Engineer: The target is the CRISPR-associated endoribonuclease Cas2 from Candidatus Saccharibacteria: MYIICCYDVASRRNKPVNKLCAAYLQPLQRSVFAGHITERQLMKFQIALAEVIDTEEDTITIFVAANAIHLARWQIGVVARGGTII

The starting minibinder is: NPTIRLFQAIVEMLEQFPAIMRMIIEHLRAELRDLLARGASQEEIEEVKRKLRAALGMQRTLKPSTRKFLIAFFKAMIKKIDEDAANGGSSSNN

Backbone model:
Amino acid sequence: MYIICCYDVASRRNKPVNKLCAAYLQPLQRSVFAGHITERQLMKFQIALAEVIDTEEDTITIFVAANAIHLARWQIGVVARGGTII
Amino acid sequence: NPTIRLFQAIVEMLEQFPAIMRMIIEHLRAELRDLLARGASQEEIEEVKRKLRAALGMQRTLKPSTRKFLIAFFKAMIKKIDEDAANGGSSSNN
């Protein structure tokens, strides 16, 4: 699957969140990462993010494109989950 | 080409994002107002509040400048793939 991860975290957590994103994804812009990831890798990534961030202060949004057969759909990640709009 | 179709779907989602989020937030606010007016259960009210907070968070993280950058980025990727296919036909025959 292909994902886009955008984050807005407190400055003290910016470096560890950036490093974590870089372990799974490619940087596109400041606080924006994207790339191909397996469903298992996405689960590990979300768990790791939840351990680093503060749910009261930080927001992470993950857009998920499931596969090329189904039109892209997206959902909010660990902190703020949205529905699938497709 | 499945990569092009994937990137086109991403561009379409990004282009529609502001309108889609506006509709979702308006719907959730109306739903919350209705639940409160008719005295719905606290569980129903909290579920709609969580959805509304999530939608507002999505708007905050995907700023207009970030959205415009990503649209341009994926459009450029599609163009590059098309150009490589048009130009690369003689350099590699699988």

Where does it sit?

Analyst: Its three helices cover a largely hydrophobic patch on the target's strands, including Y2, I4, L28, V32, F63 and W74. All structures and binding effects here are computed, not measured.

Engineer: What do I10F, M23G and E47R do to the binder?

Analyst: They are predicted to improve binding, and this mutant becomes the template. On helix 1, I10 touches only target Y2, whereas F10 also reaches I4, F63, A65 and L71. Positions 23 and 47 make no lasting contact, so fuller hydrophobic packing is the likely, though unisolated, cause.

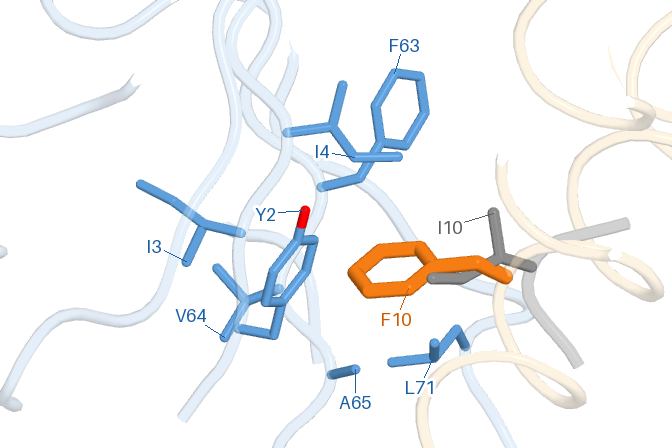
I10F near target Y2, I4 and F63, with the old side chain gray, the new orange and target residues blue. The close-ups each come from a single predicted structure, whose polar contacts are dashed; the text goes by what most predictions agree on, which may be fewer bonds.

Engineer: What about R5M with G57D?

Analyst: The pair scores below the template. Binder position 5, on helix 1, loses target A68, while D57, on helix 2, only grazes T59, as glycine does. Binder T61 also loses its hydrogen bond to the target's own T61. Either change could be responsible.

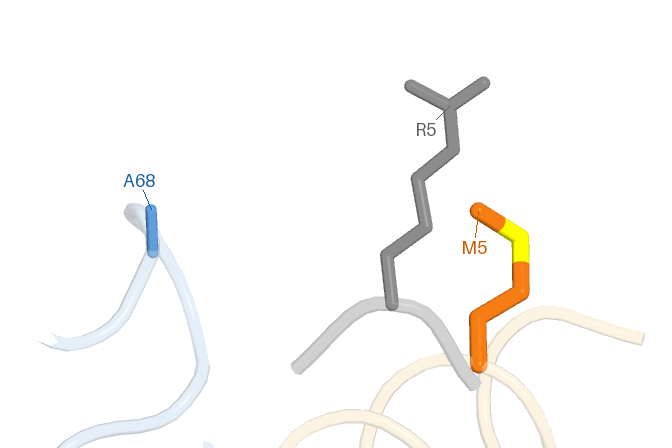
R5M beside target A68.

Engineer: And I20E, on helix 1?

Analyst: Predicted binding is essentially unchanged, so the template stays. Isoleucine rests against target W74 and glutamate finds no stable partner, suggesting that this contact contributes little.

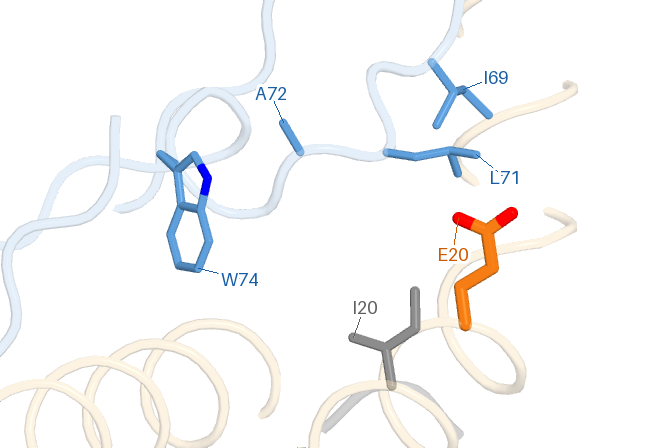
I20E near target L71, A72 and W74.

Engineer: How does L70F fare, on helix 3?

Analyst: It scores far below the template. Leucine sits against target V32; with phenylalanine, no reliable complex emerges. The rigid ring may not fit that space.

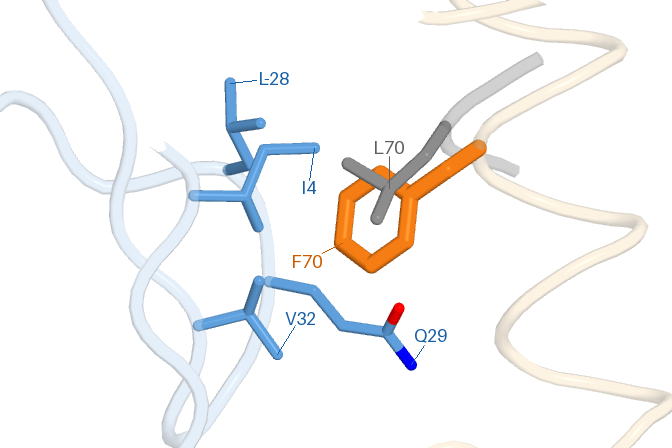
L70F among target I4, L28, Q29 and V32.

Engineer: Suppose F7I, F69D and L70I come together?

Analyst: They are predicted to impair binding severely, leaving the binder's placement uncertain. In the template, F7 meets target Y2, F69 covers L28 and Q29, and L70 meets V32. Removing two rings and putting a charge beside a leucine could spoil the packing, but the effects cannot be separated.

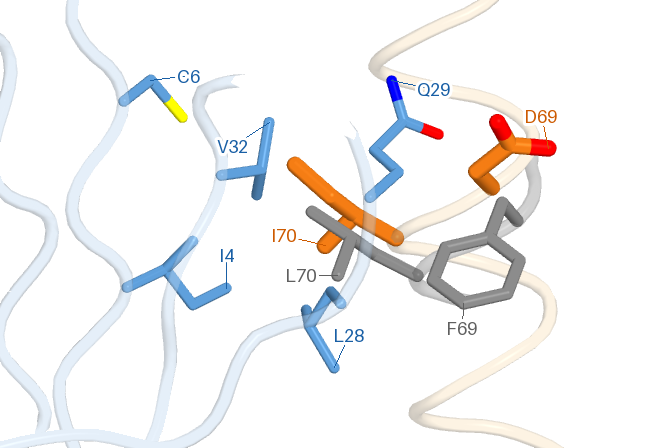
L70I and F69D near target L28, Q29 and V32.

Engineer: What happens with R5M, R60P and F69M?

Analyst: This mutant scores below the template. Binder M69 keeps phenylalanine's contacts with target L28 and Q29, but M5 loses A68, and P60 gives up arginine's salt bridge to D8. Proline might also distort helix 2.

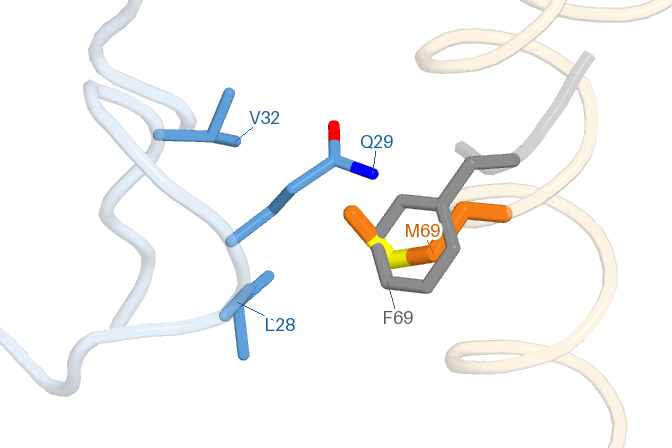
F69M beside target L28, Q29 and V32.

Engineer: And F10W?

Analyst: It is predicted to impair binding sharply. Binder F10 nestles among target Y2, I4, F63, A65 and L71, while tryptophan yields no trustworthy arrangement. Its double ring is probably too bulky.

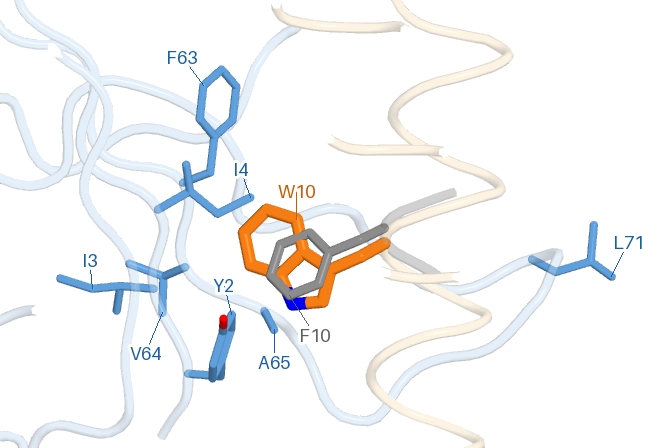
F10W among target Y2, I4, F63 and A65.

Engineer: What of R5W, T61M and L62M?

Analyst: Together they score far below the template, with no dependable placement. In the template, R5 touches target A68, and the loop residue L62 touches F63. Binder T61 fits against target C6, Y7, D8 and T59 and hydrogen-bonds to target T61. Methionine lacks threonine's hydroxyl, which is one possible explanation.

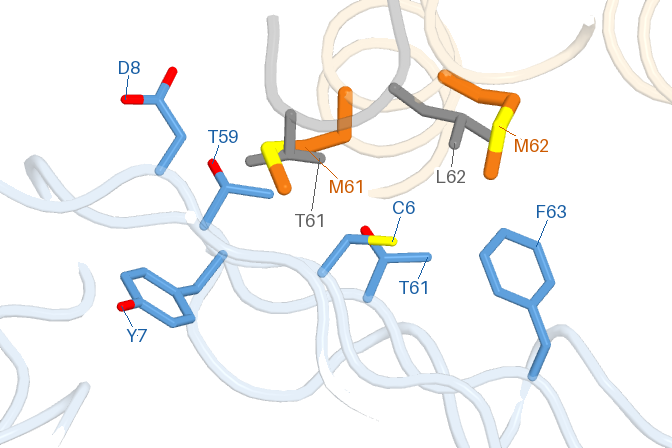
T61M and L62M near target C6, T59, T61 and F63.

Engineer: What does F73Y do, on helix 3?

Analyst: It is predicted to improve binding and joins the template. Both rings lie against target L28, and binder T61 loses its contact with D8. No hydrogen bond appears for the new hydroxyl, so the contacts leave the gain unexplained.

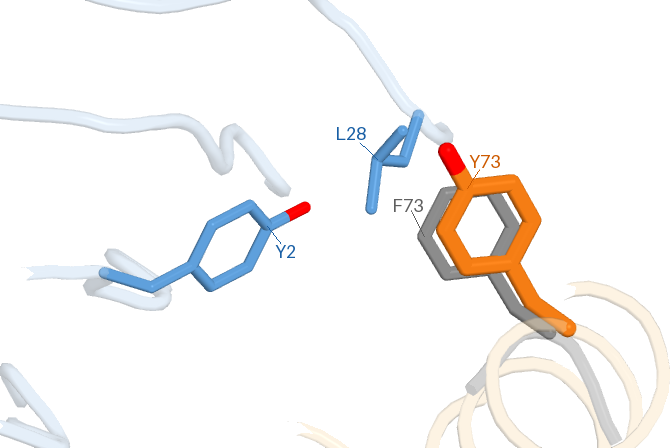
F73Y beside target Y2 and L28.

Engineer: And R5M with F10M?

Analyst: This mutant scores far above the template and replaces it. Binder M10 touches the same target residues as F10 does in the outgoing template: Y2, I3, I4, F63, V64 and A65. M5 brushes L71 and A72, where R5 by now has no steady partner. Flexible methionine may fit position 10 more comfortably, especially as the earlier R5M mutants score lower, but neither change is tested alone.

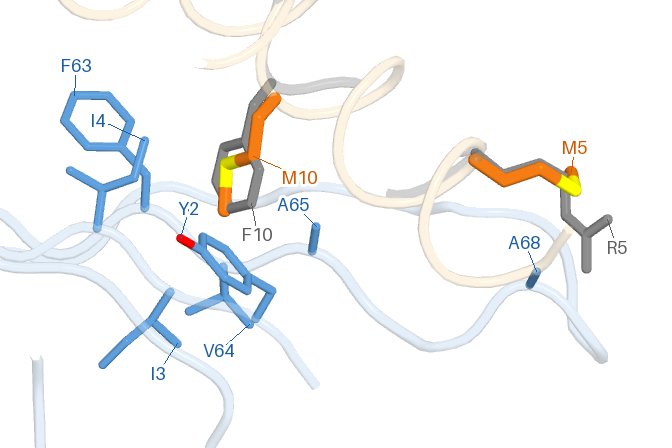
F10M and R5M near target Y2, I4, F63 and A68.

Engineer: How about L6I, M13T and R60E?

Analyst: They are predicted to impair binding greatly. On helix 1, L6 touches target Y2, A65, A66 and N67, but I6 keeps only Y2. T13 retains W74 but loses methionine's contact with F63. E60 replaces the salt bridge to target D8 with a like charge. Lost packing and repulsion may both contribute.

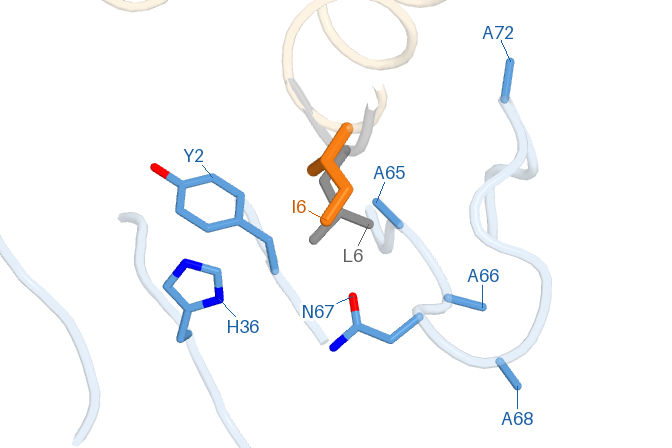
L6I near target Y2, A65, A66 and N67.

Engineer: What about G57R alone?

Analyst: It scores below the template. Arginine packs against target T59, which glycine only skims, so the contacts do not explain the drop. More contact need not mean better predicted binding.

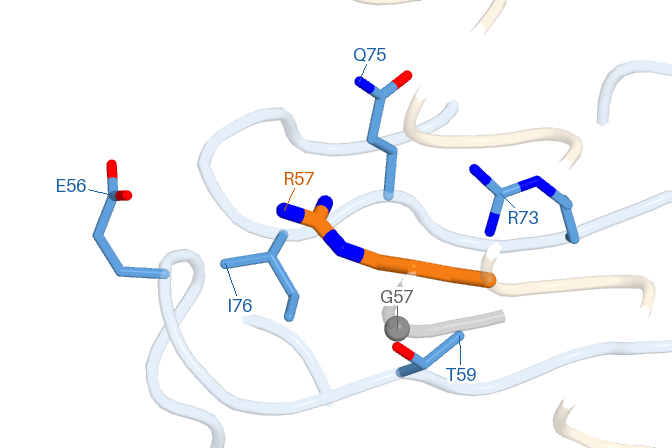
G57R near target E56, T59 and R73.

Engineer: And M13L with T61L?

Analyst: The pair scores far below the template and gives no credible complex. Binder M13 normally spans target F63 and W74, while binder T61 lies against C6, Y7 and T59. Leucine cannot supply the hydrogen bond to target T61, though both mutants altering this threonine carry other changes.

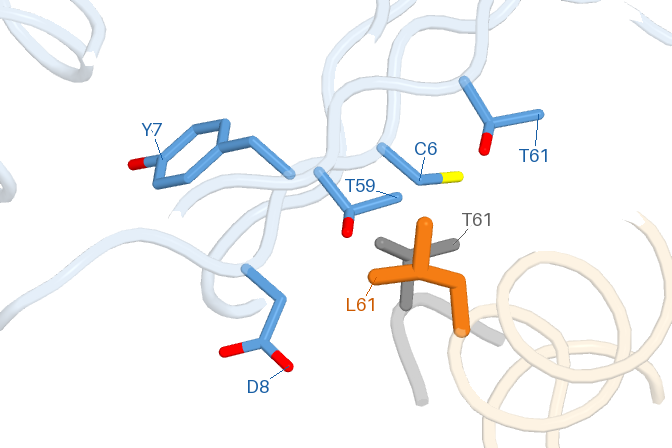
T61L among target C6, Y7, T59 and T61.

Engineer: What follows from L6I, M10I and G23M?

Analyst: They are predicted to impair binding heavily, and the binder shifts. Its I6 again keeps only target Y2, I10 keeps just Y2 and A65, and position 23 still has no partner. Isoleucine branches close to the backbone and may lack the reach needed at 6 and 10.

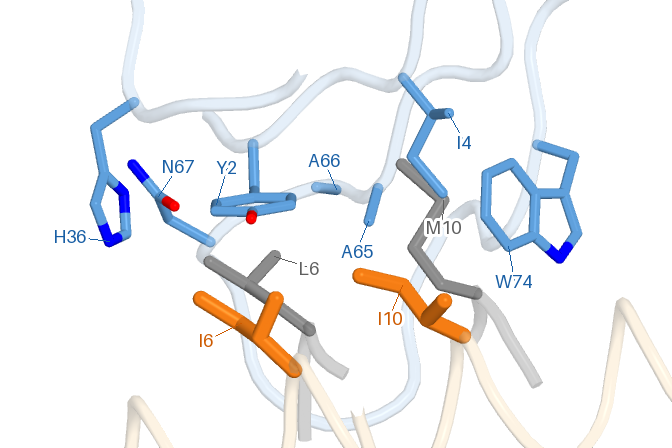
M10I and L6I near target Y2, I4 and A65.

Engineer: How do L6A and M13K compare?

Analyst: They score below the template. Binder A6 merely brushes target Y2 and A65, losing leucine's packing, and K13 holds W74 but loses F63. A short side chain and a charged one each seem poorly matched to this hydrophobic surface.

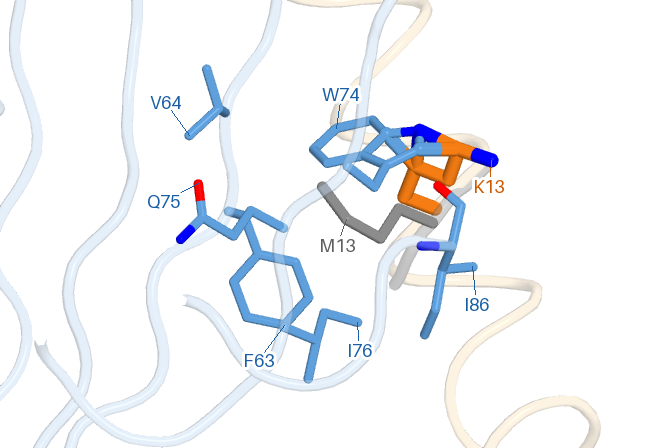
M13K near target F63, W74 and I76.

Engineer: What about I20L, A54Q and G57Q?

Analyst: This mutant falls far below the template. Binder L20 trades isoleucine's packing on target W74 for glancing contact with W74 and I76. On helix 2, Q54 loses alanine's light touch on T59 and V78, Q57 grazes E56 as well as T59, and R60 loses its salt bridge to D8. Since I20E is tolerated, the helix 2 changes are the likelier cause.

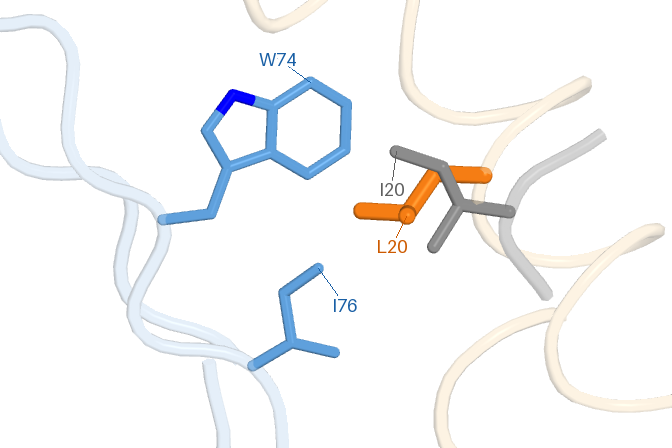
I20L beside target W74 and I76.

Engineer: And G57M with L70H?

Analyst: They are predicted to impair binding drastically, with no convincing placement. Binder G57 normally skims target T59 and L70 rests on V32. A polar ring may suit that valine poorly, but replacing G57 alone can also lower the prediction.

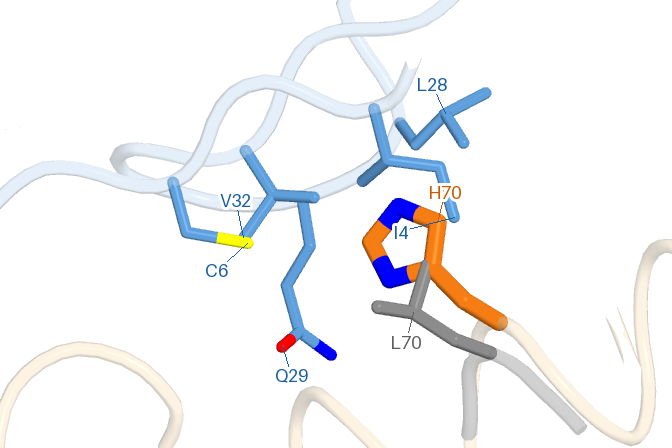
L70H near target I4, L28 and V32, with the mutant overlaid on the template's pose.

Engineer: Which design comes out best overall?

Analyst: The template carrying R5M, I10M, M23G, E47R and F73Y. It scores far above the start, with a confidently predicted interface: NPTIMLFQAMVEMLEQFPAIMRGIIEHLRAELRDLLARGASQEEIERVKRKLRAALGMQRTLKPSTRKFLIAYFKAMIKKIDEDAANGGSSSNN

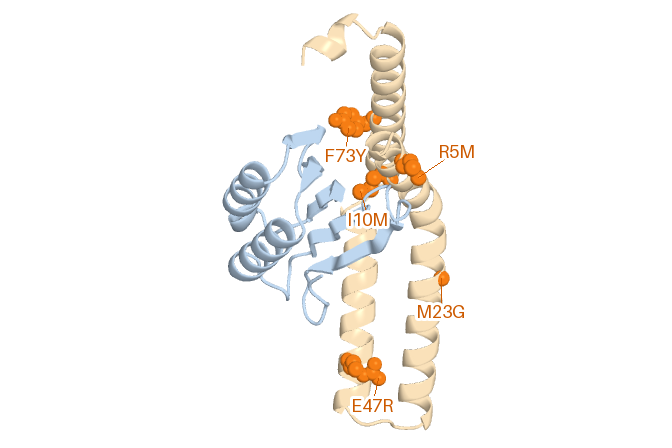
The final complex, with the target pale blue, the binder pale orange and side chains differing from the start as orange spheres.

Engineer: So what does this target want from a binder?

Analyst: The predictions favor well-fitted hydrophobic side chains over its strands. On binder helix 1, that means methionine at 10 among target Y2, I4 and F63, leucine at 6 against Y2 and A65, and methionine at 13 across F63 and W74. On helix 3, they favor leucine at 70 against target V32 and tyrosine at 73 against L28. On helix 2, they favor glycine at 57, arginine at 60 for target D8, and threonine at 61 for the hydrogen bond to target T61.

Single changes argue against tryptophan at binder position 10, phenylalanine at 70 and arginine at 57. Combined changes argue, less certainly, against isoleucine at 6 or 10, polar residues at 13, negative charge facing target D8 and larger hydrophobic residues at binder position 61.